# A minibinder for a DUF2383 domain from Anaerofustis

The surface this binder covers is mostly one helix of its target, a DUF2383 domain-containing protein from Anaerofustis, together with the loops on either side. The binder has 80 residues and meets this surface mainly through its first and third helices.

Target sequence: MDNSIRLLEFIFKNAKMGSETIEDLIDINEDLKFRDELIYEKETYDDFVSKVNKLMKKMGKEAKDLSFFTEMQSYLMIKMETLKDKSSEHIAGMLMQGSTMGIVQITKKLREYKDSDKDVVKLAERLLEIEEKNFYELKKYL

Starting binder: QLILSPDSLKELRDTYLFALNFLKKLEDLDDDDDDFFFDLLDDDDDDDDDEIKEQIKELKDFVRDFLAWADDVFEQNANQ

Predicted structure:
Amino acid sequence: MDNSIRLLEFIFKNAKMGSETIEDLIDINEDLKFRDELIYEKETYDDFVSKVNKLMKKMGKEAKDLSFFTEMQSYLMIKMETLKDKSSEHIAGMLMQGSTMGIVQITKKLREYKDSDKDVVKLAERLLEIEEKNFYELKKYL
Amino acid sequence: QLILSPDSLKELRDTYLFALNFLKKLEDLDDDDDDFFFDLLDDDDDDDDDEIKEQIKELKDFVRDFLAWADDVFEQNANQ
């Protein structure tokens, strides 16, 4: 499999997971300012996923959603954790841990697949920036 | 020990039923007769049937662990 396609599939899965995780969390906490931040972050991930899909089509590929199993595990974990604590502090902490994991994984993949098409590398670098920005914004709710 | 409000217990009950129905569907998919559904989920890429079966087993185990945890929470709240 081409390294460009491997990197694209990785950033698609990562961004899609980010969007779906936020979707599961948006309505749990009633702080409107926090909810507005989550909506913005979800929209940012969804716009990014759209850009990845467009580039995949240009390369003659379609994204395959094989993350269904991981999404169910994440959903149940989120339900369990938010039954314990629905505070914006707890939710922000959970999302920041996810963003940190994303930053580490994307950084490693950029190094591993550095020979990828420059447009694909730029998308992966943009996702890294998205995760870094999300981390700093969510930190304000701790 | 986790003590939940009535609203949170209702939420857990709804999630429990969802997870239980999901587990039943996964058990049905694991039968040899349900290979057709797996064909619809698979791409023609180099997927390994053994790897997919292992992922499904791990997911079933995770869902069973969730249900067992929720049963304990319900018992802790039975006198509420």

All structures and outcomes here are computed by prediction, and none is measured in an assay. Each design is compared with the template, the best binder so far. Substitutions are always in the binder, and target residues are marked as such.

## Around target Phe69

Should p.Leu41Tyr/p.Gln55Asp go into an affinity-maturation round? It is optional, as predicted binding seems unaffected. Leu41 in helix 2 only grazes target Leu66, and tyrosine only grazes target Ser67 and Phe69. Asp55 gives up a faint touch on target Phe69, so little is at stake in this pose.

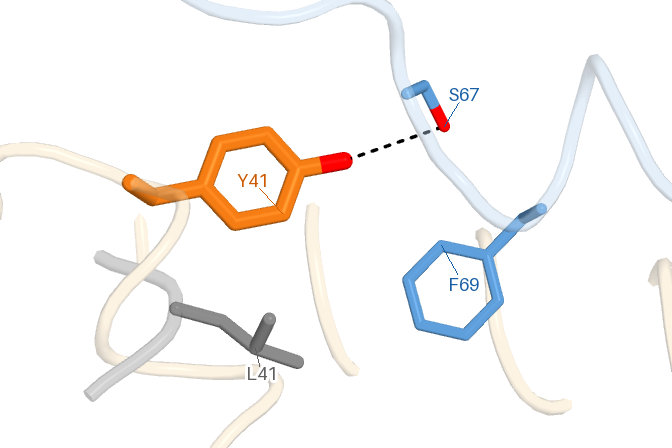
p.Leu41Tyr near target Ser67 and Phe69, with the old binder laid onto the new pose (old side chain gray, new orange, target blue). Only one of the repeated predictions is pictured each time, with dashes for its possible hydrogen bonds; the text counts only contacts that most of the models share.

Would the binder bind better or worse after p.Asp43Pro/p.Leu59Ile? Worse, by prediction. Leu59 in helix 3 rests against target Phe69, Met72 and Gln73, whereas isoleucine misses Met72. Proline removes the loop's faint contact with target Lys64 and restricts the backbone. Either substitution could be responsible.

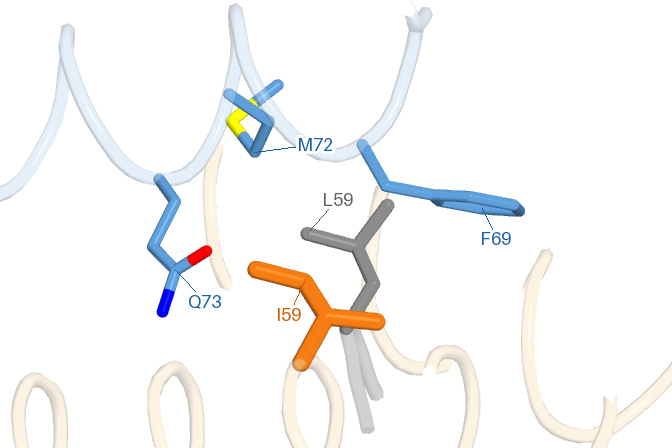
p.Leu59Ile beside target Phe69, Met72 and Gln73.

## Along binder helices 1 and 3

Does p.Thr15Gly/p.Trp69Phe sacrifice binding strength? Yes, the predicted loss is large, and no reliable pose emerges. In the template, Thr15 lies against target Lys79 and Trp69 covers target Met80. Glycine may loosen helix 1, and the smaller ring may cover the methionine less well.

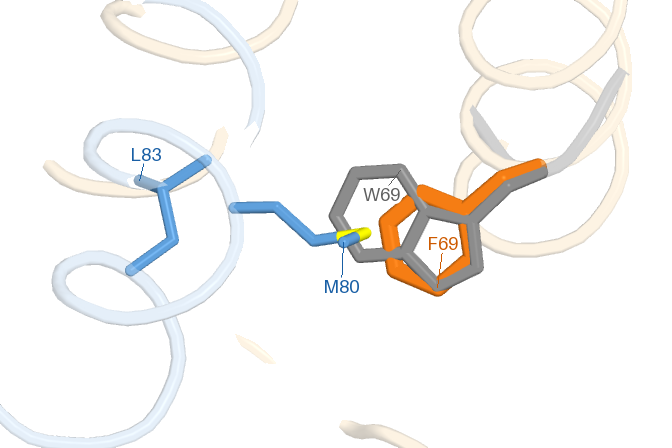
p.Trp69Phe near target Met80 and Leu83, with the variant laid onto the template's pose.

Is p.Leu12Tyr/p.Glu58Met likely to improve, impair or maintain binding? It is predicted to impair it severely, leaving the binder's placement uncertain. Leu12 in helix 1 normally meets target Leu83, while Glu58 just brushes target Gln73. Tyrosine may be too bulky for the leucine pairing, though the methionine could also matter.

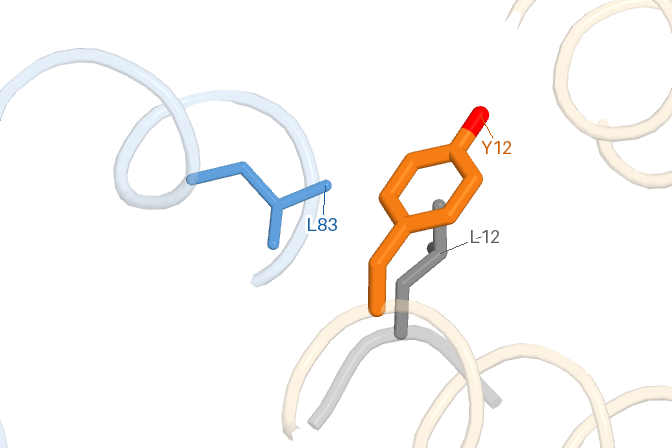
p.Leu12Tyr next to target Leu83.

Does p.Phe18Leu/p.Leu41His do anything to binding at all? Not really, the prediction is neutral. Leu18 keeps the phenylalanine's contact with target Met72 but loses Tyr75, and His41 has no stable partner. An aromatic ring at position 18 appears dispensable.

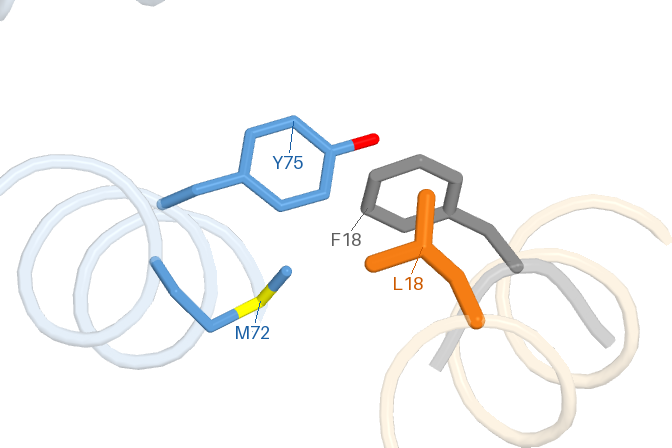
p.Phe18Leu beside target Met72 and Tyr75.

Is p.Gln55Asn/p.Phe62Trp worth taking into affinity maturation? No, it is predicted to undermine binding. Trp62 meets the same target residues as phenylalanine, Gln73, Leu76 and Met77, but the binder shifts, and Asn55 loses a light touch on target Phe69. The larger ring may fit poorly here.

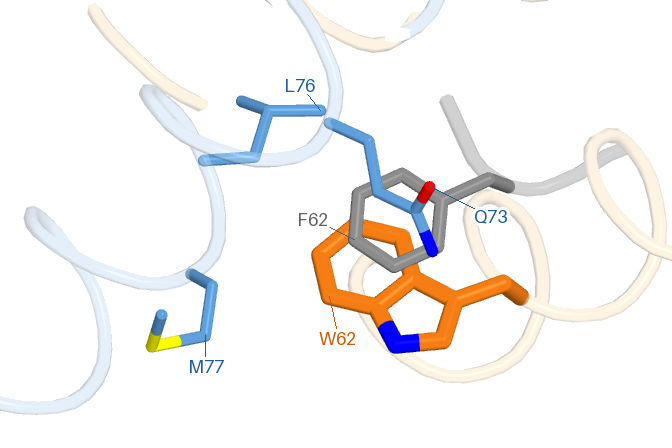
p.Phe62Trp against target Gln73, Leu76 and Met77.

## The ends and middle of the target helix

Would binding be better or worse with p.Ser8Asp/p.Ile56Ala? Better, the model predicts, and this design becomes the template. Ser8 scarcely reaches the target, whereas aspartate leans on target Leu83 and forms a salt bridge with Lys86. Ala56 still contacts target Phe69, now joined by binder Leu41 and Gln55. Both the charge pair and the extra room around that ring may help.

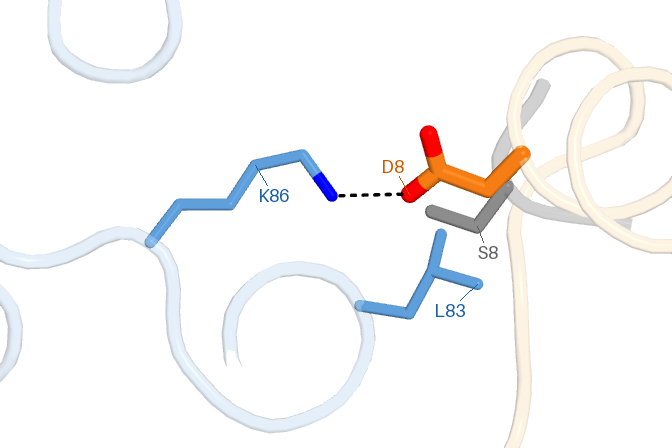
p.Ser8Asp beside target Leu83 and Lys86.

Does p.Asp42Val/p.Phe66Asn cost binding strength? Yes, a great deal in the prediction. Phe66 in helix 3 spans target Leu76 and Met80, but asparagine keeps only Met80. Val42 loses faint loop contacts with target Lys64 and Asp65. The binder shifts, and its Thr15 leaves target Lys79. A small polar amide probably suits this greasy patch badly.

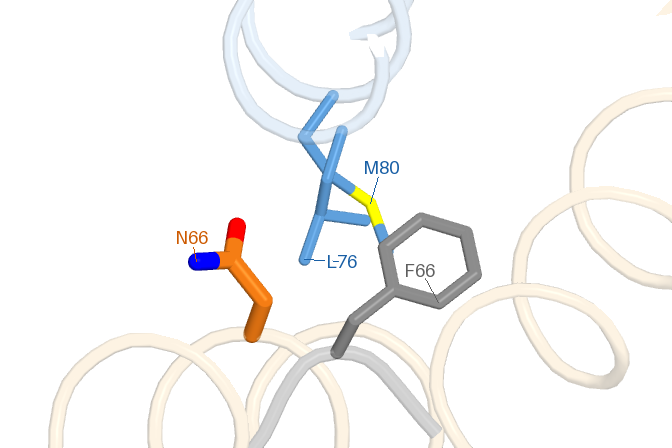
p.Phe66Asn near target Leu76 and Met80.

Should p.Glu58Ser/p.Leu59Ala improve, impair or maintain binding? It is expected to maintain it, so the template stays. Ala59 keeps target Phe69 but loses Met72 and Gln73. Ser58 turns a marginal contact with target Gln73 into a hydrogen bond, and binder Leu26 and Ile52 reach target Phe69, perhaps compensating.

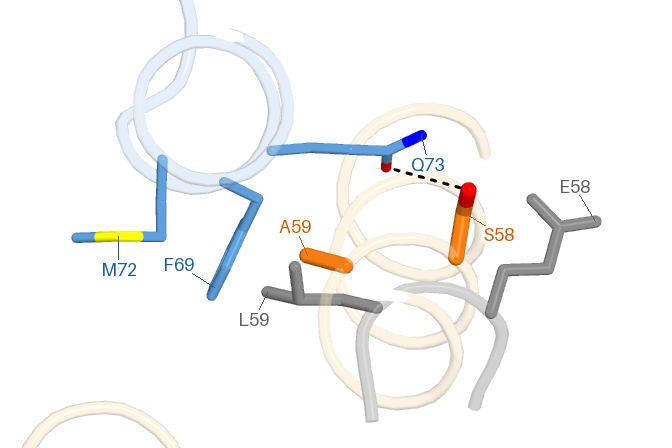
p.Glu58Ser/p.Leu59Ala near target Phe69, Met72 and Gln73.

Does p.Phe22Arg/p.Phe62Trp affect binding at all? Yes, it weakens predicted binding. Arg22 in helix 1 still meets target Phe68 and Met72, but brings a charge to nonpolar neighbors. Trp62 again keeps its partners, while binder Gln55 and Ala56 lose target Phe69. Tryptophan recurring in weaker designs makes it a suspect, though it is never tested alone.

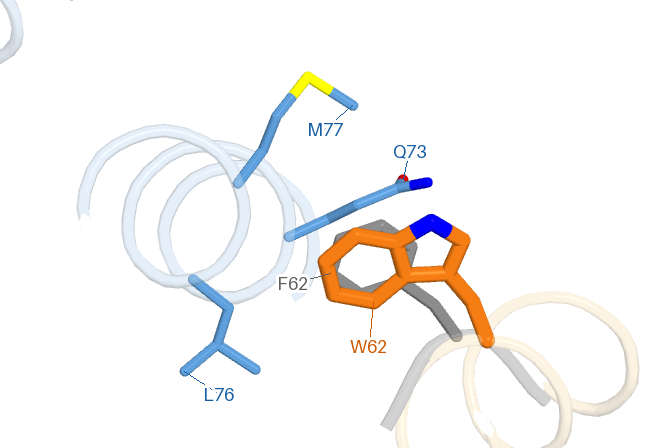
p.Phe62Trp with target Gln73, Leu76 and Met77.

Should affinity maturation include p.Ala19Gln/p.Phe62Tyr? No, predicted binding falls sharply, with no dependable pose. Ala19 and Phe62 both touch target Leu76, from different helices. Both replacements add bulk and polarity, which this hydrophobic center plausibly cannot accommodate.

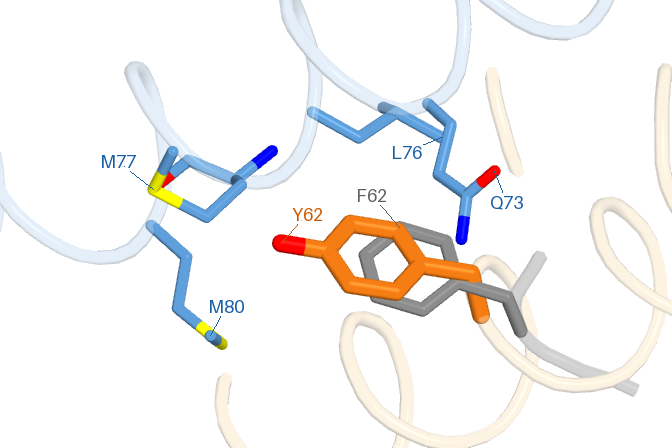
p.Phe62Tyr near target Gln73, Leu76, Met77 and Met80.

Would the binder do better or worse after p.Thr15Val/p.Leu59Ala? Neither, predicted binding is similar. Valine has threonine's shape and still lies against target Lys79, so the hydroxyl seems unnecessary. Ala59 loses target Met72 while keeping Phe69 and Gln73. Since alanine is tolerated again, lost Met72 contact alone is a poor explanation for the earlier Ile59 result.

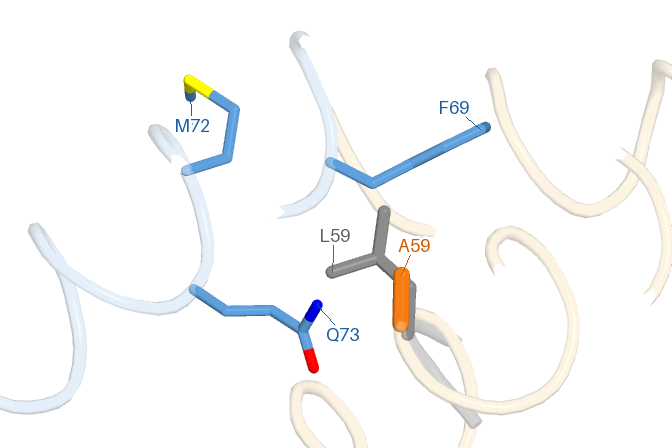
p.Leu59Ala beside target Phe69, Met72 and Gln73.

## The hydrophobic strip and its rim

Does p.Glu11Asp/p.Phe66Tyr give up binding strength? No, strength is preserved in the model. The shorter Asp11 keeps the salt bridge to target Lys79, and Tyr66 still covers target Leu76 and Met80. Taken with the asparagine design, this suggests that position 66 favors a ring and can accept a hydroxyl.

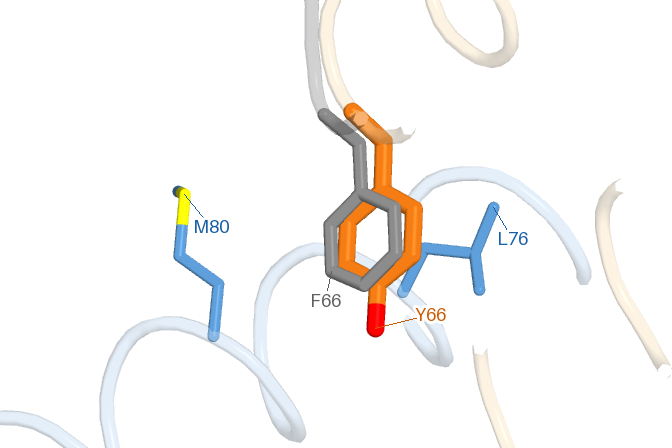
p.Phe66Tyr against target Leu76 and Met80.

Will p.Leu2Gln/p.Leu59Met improve, impair or maintain binding? It likely impairs it, according to the prediction. Gln2, in the opening loop, still touches target Lys84, but Met59 retains only target Phe69. Binder Gln55 and Ala56 lose that ring, and Phe18 loses target Tyr75. Methionine may disturb its neighbors in a way alanine does not, though Gln2 cannot be excluded.

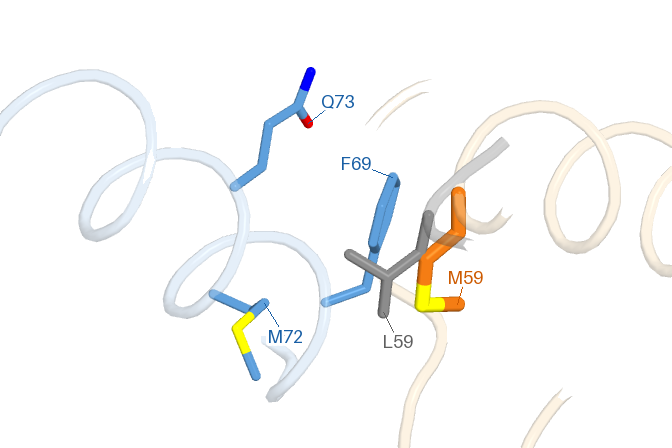
p.Leu59Met near target Phe69, Met72 and Gln73.

Does p.Phe22Val/p.Glu58Ser change binding at all? Yes, it strengthens predicted binding, and this design becomes the template. Val22 gives up target Phe68 but keeps Met72, and Ser58 again hydrogen-bonds to target Gln73. Binder Phe18 gains target Leu76, Leu26 gains target Phe69, and Glu51 forms a salt bridge with target Lys13, although some packing elsewhere is lost. The smaller side chains may let the helices settle more favorably, but neither earns the credit alone.

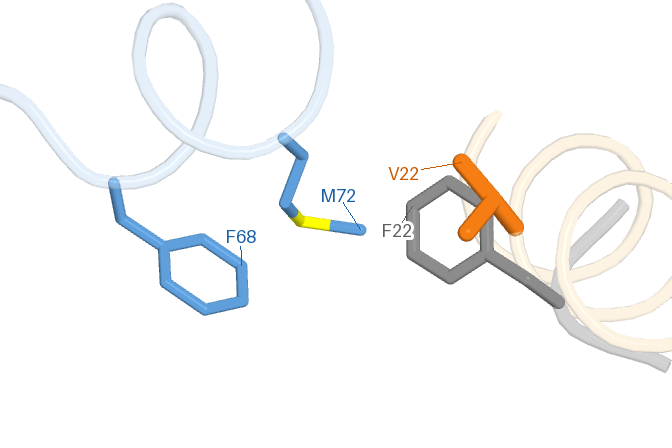
p.Phe22Val beside target Phe68 and Met72.

Does p.Asp8Tyr/p.Gln55Pro belong in an affinity-maturation round? No, predicted binding is far weaker, and the binder adopts a different pose. Tyr8 touches target Leu83 and hydrogen-bonds to its backbone, but forfeits the Lys86 salt bridge. In this template, Gln55 lies against target Phe69 and hydrogen-bonds to target Thr70 and the Leu66 backbone. Proline loses all of this and may distort helix 3.

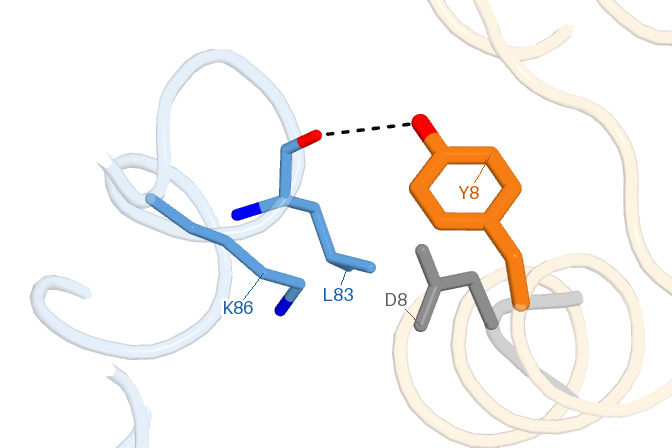
p.Asp8Tyr near target Leu83 and Lys86.

Would binding be better or worse after p.Leu20Gln/p.Gln76Asp? Neither, it is expected to be similar. These positions, in helices 1 and 3, have no lasting contact with the target before or after, which probably explains the tolerance.

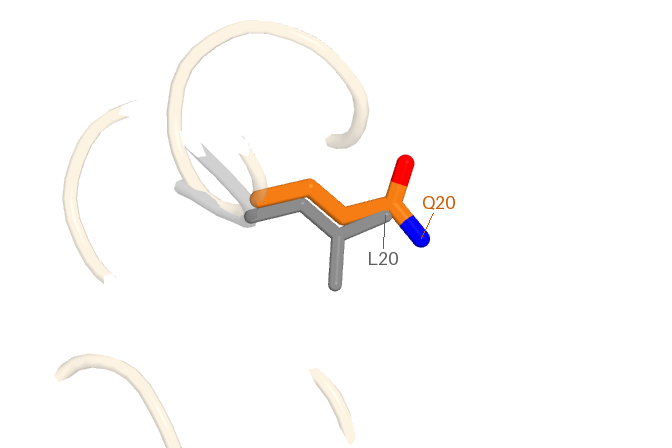
p.Leu20Gln, with no target residue close enough to be drawn.

## What this target wants

The best design overall carries p.Ser8Asp/p.Phe22Val/p.Ile56Ala/p.Glu58Ser. Its interface is confidently modelled, and it is predicted to bind far better than the starting binder.

Final binder: QLILSPDDLKELRDTYLFALNVLKKLEDLDDDDDDFFFDLLDDDDDDDDDEIKEQAKSLKDFVRDFLAWADDVFEQNANQ

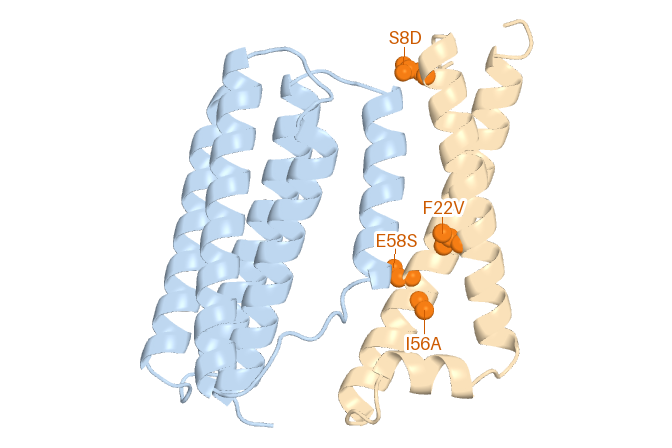
The final complex, with the target pale blue, the binder pale orange and the side chains that differ from the start as orange spheres.

The predictions favor a closely fitted hydrophobic face, although paired substitutions make each position's role an inference. Binder Ala19 and Phe62 sit against target Leu76, a ring at 66 and Trp69 cover target Met80, and Leu12 meets target Leu83. Compact Val22 and Ala56 suit target Met72 and Phe69, respectively. Position 59 accepts leucine or alanine, position 15 threonine or valine, and position 18 phenylalanine or leucine.

At the rim, the predictions favor acids at binder positions 8, 11 and 51, facing target Lys86, Lys79 and Lys13. Gln55 and Ser58 supply hydrogen bonds to target Thr70 and Gln73.

They argue against larger or more polar side chains at 12, 19 and 62, arginine at 22, isoleucine or methionine at 59, and small replacements at 66 or 69. Glycine or proline within the contacting helices, and loss of the acid at 8, are also best avoided.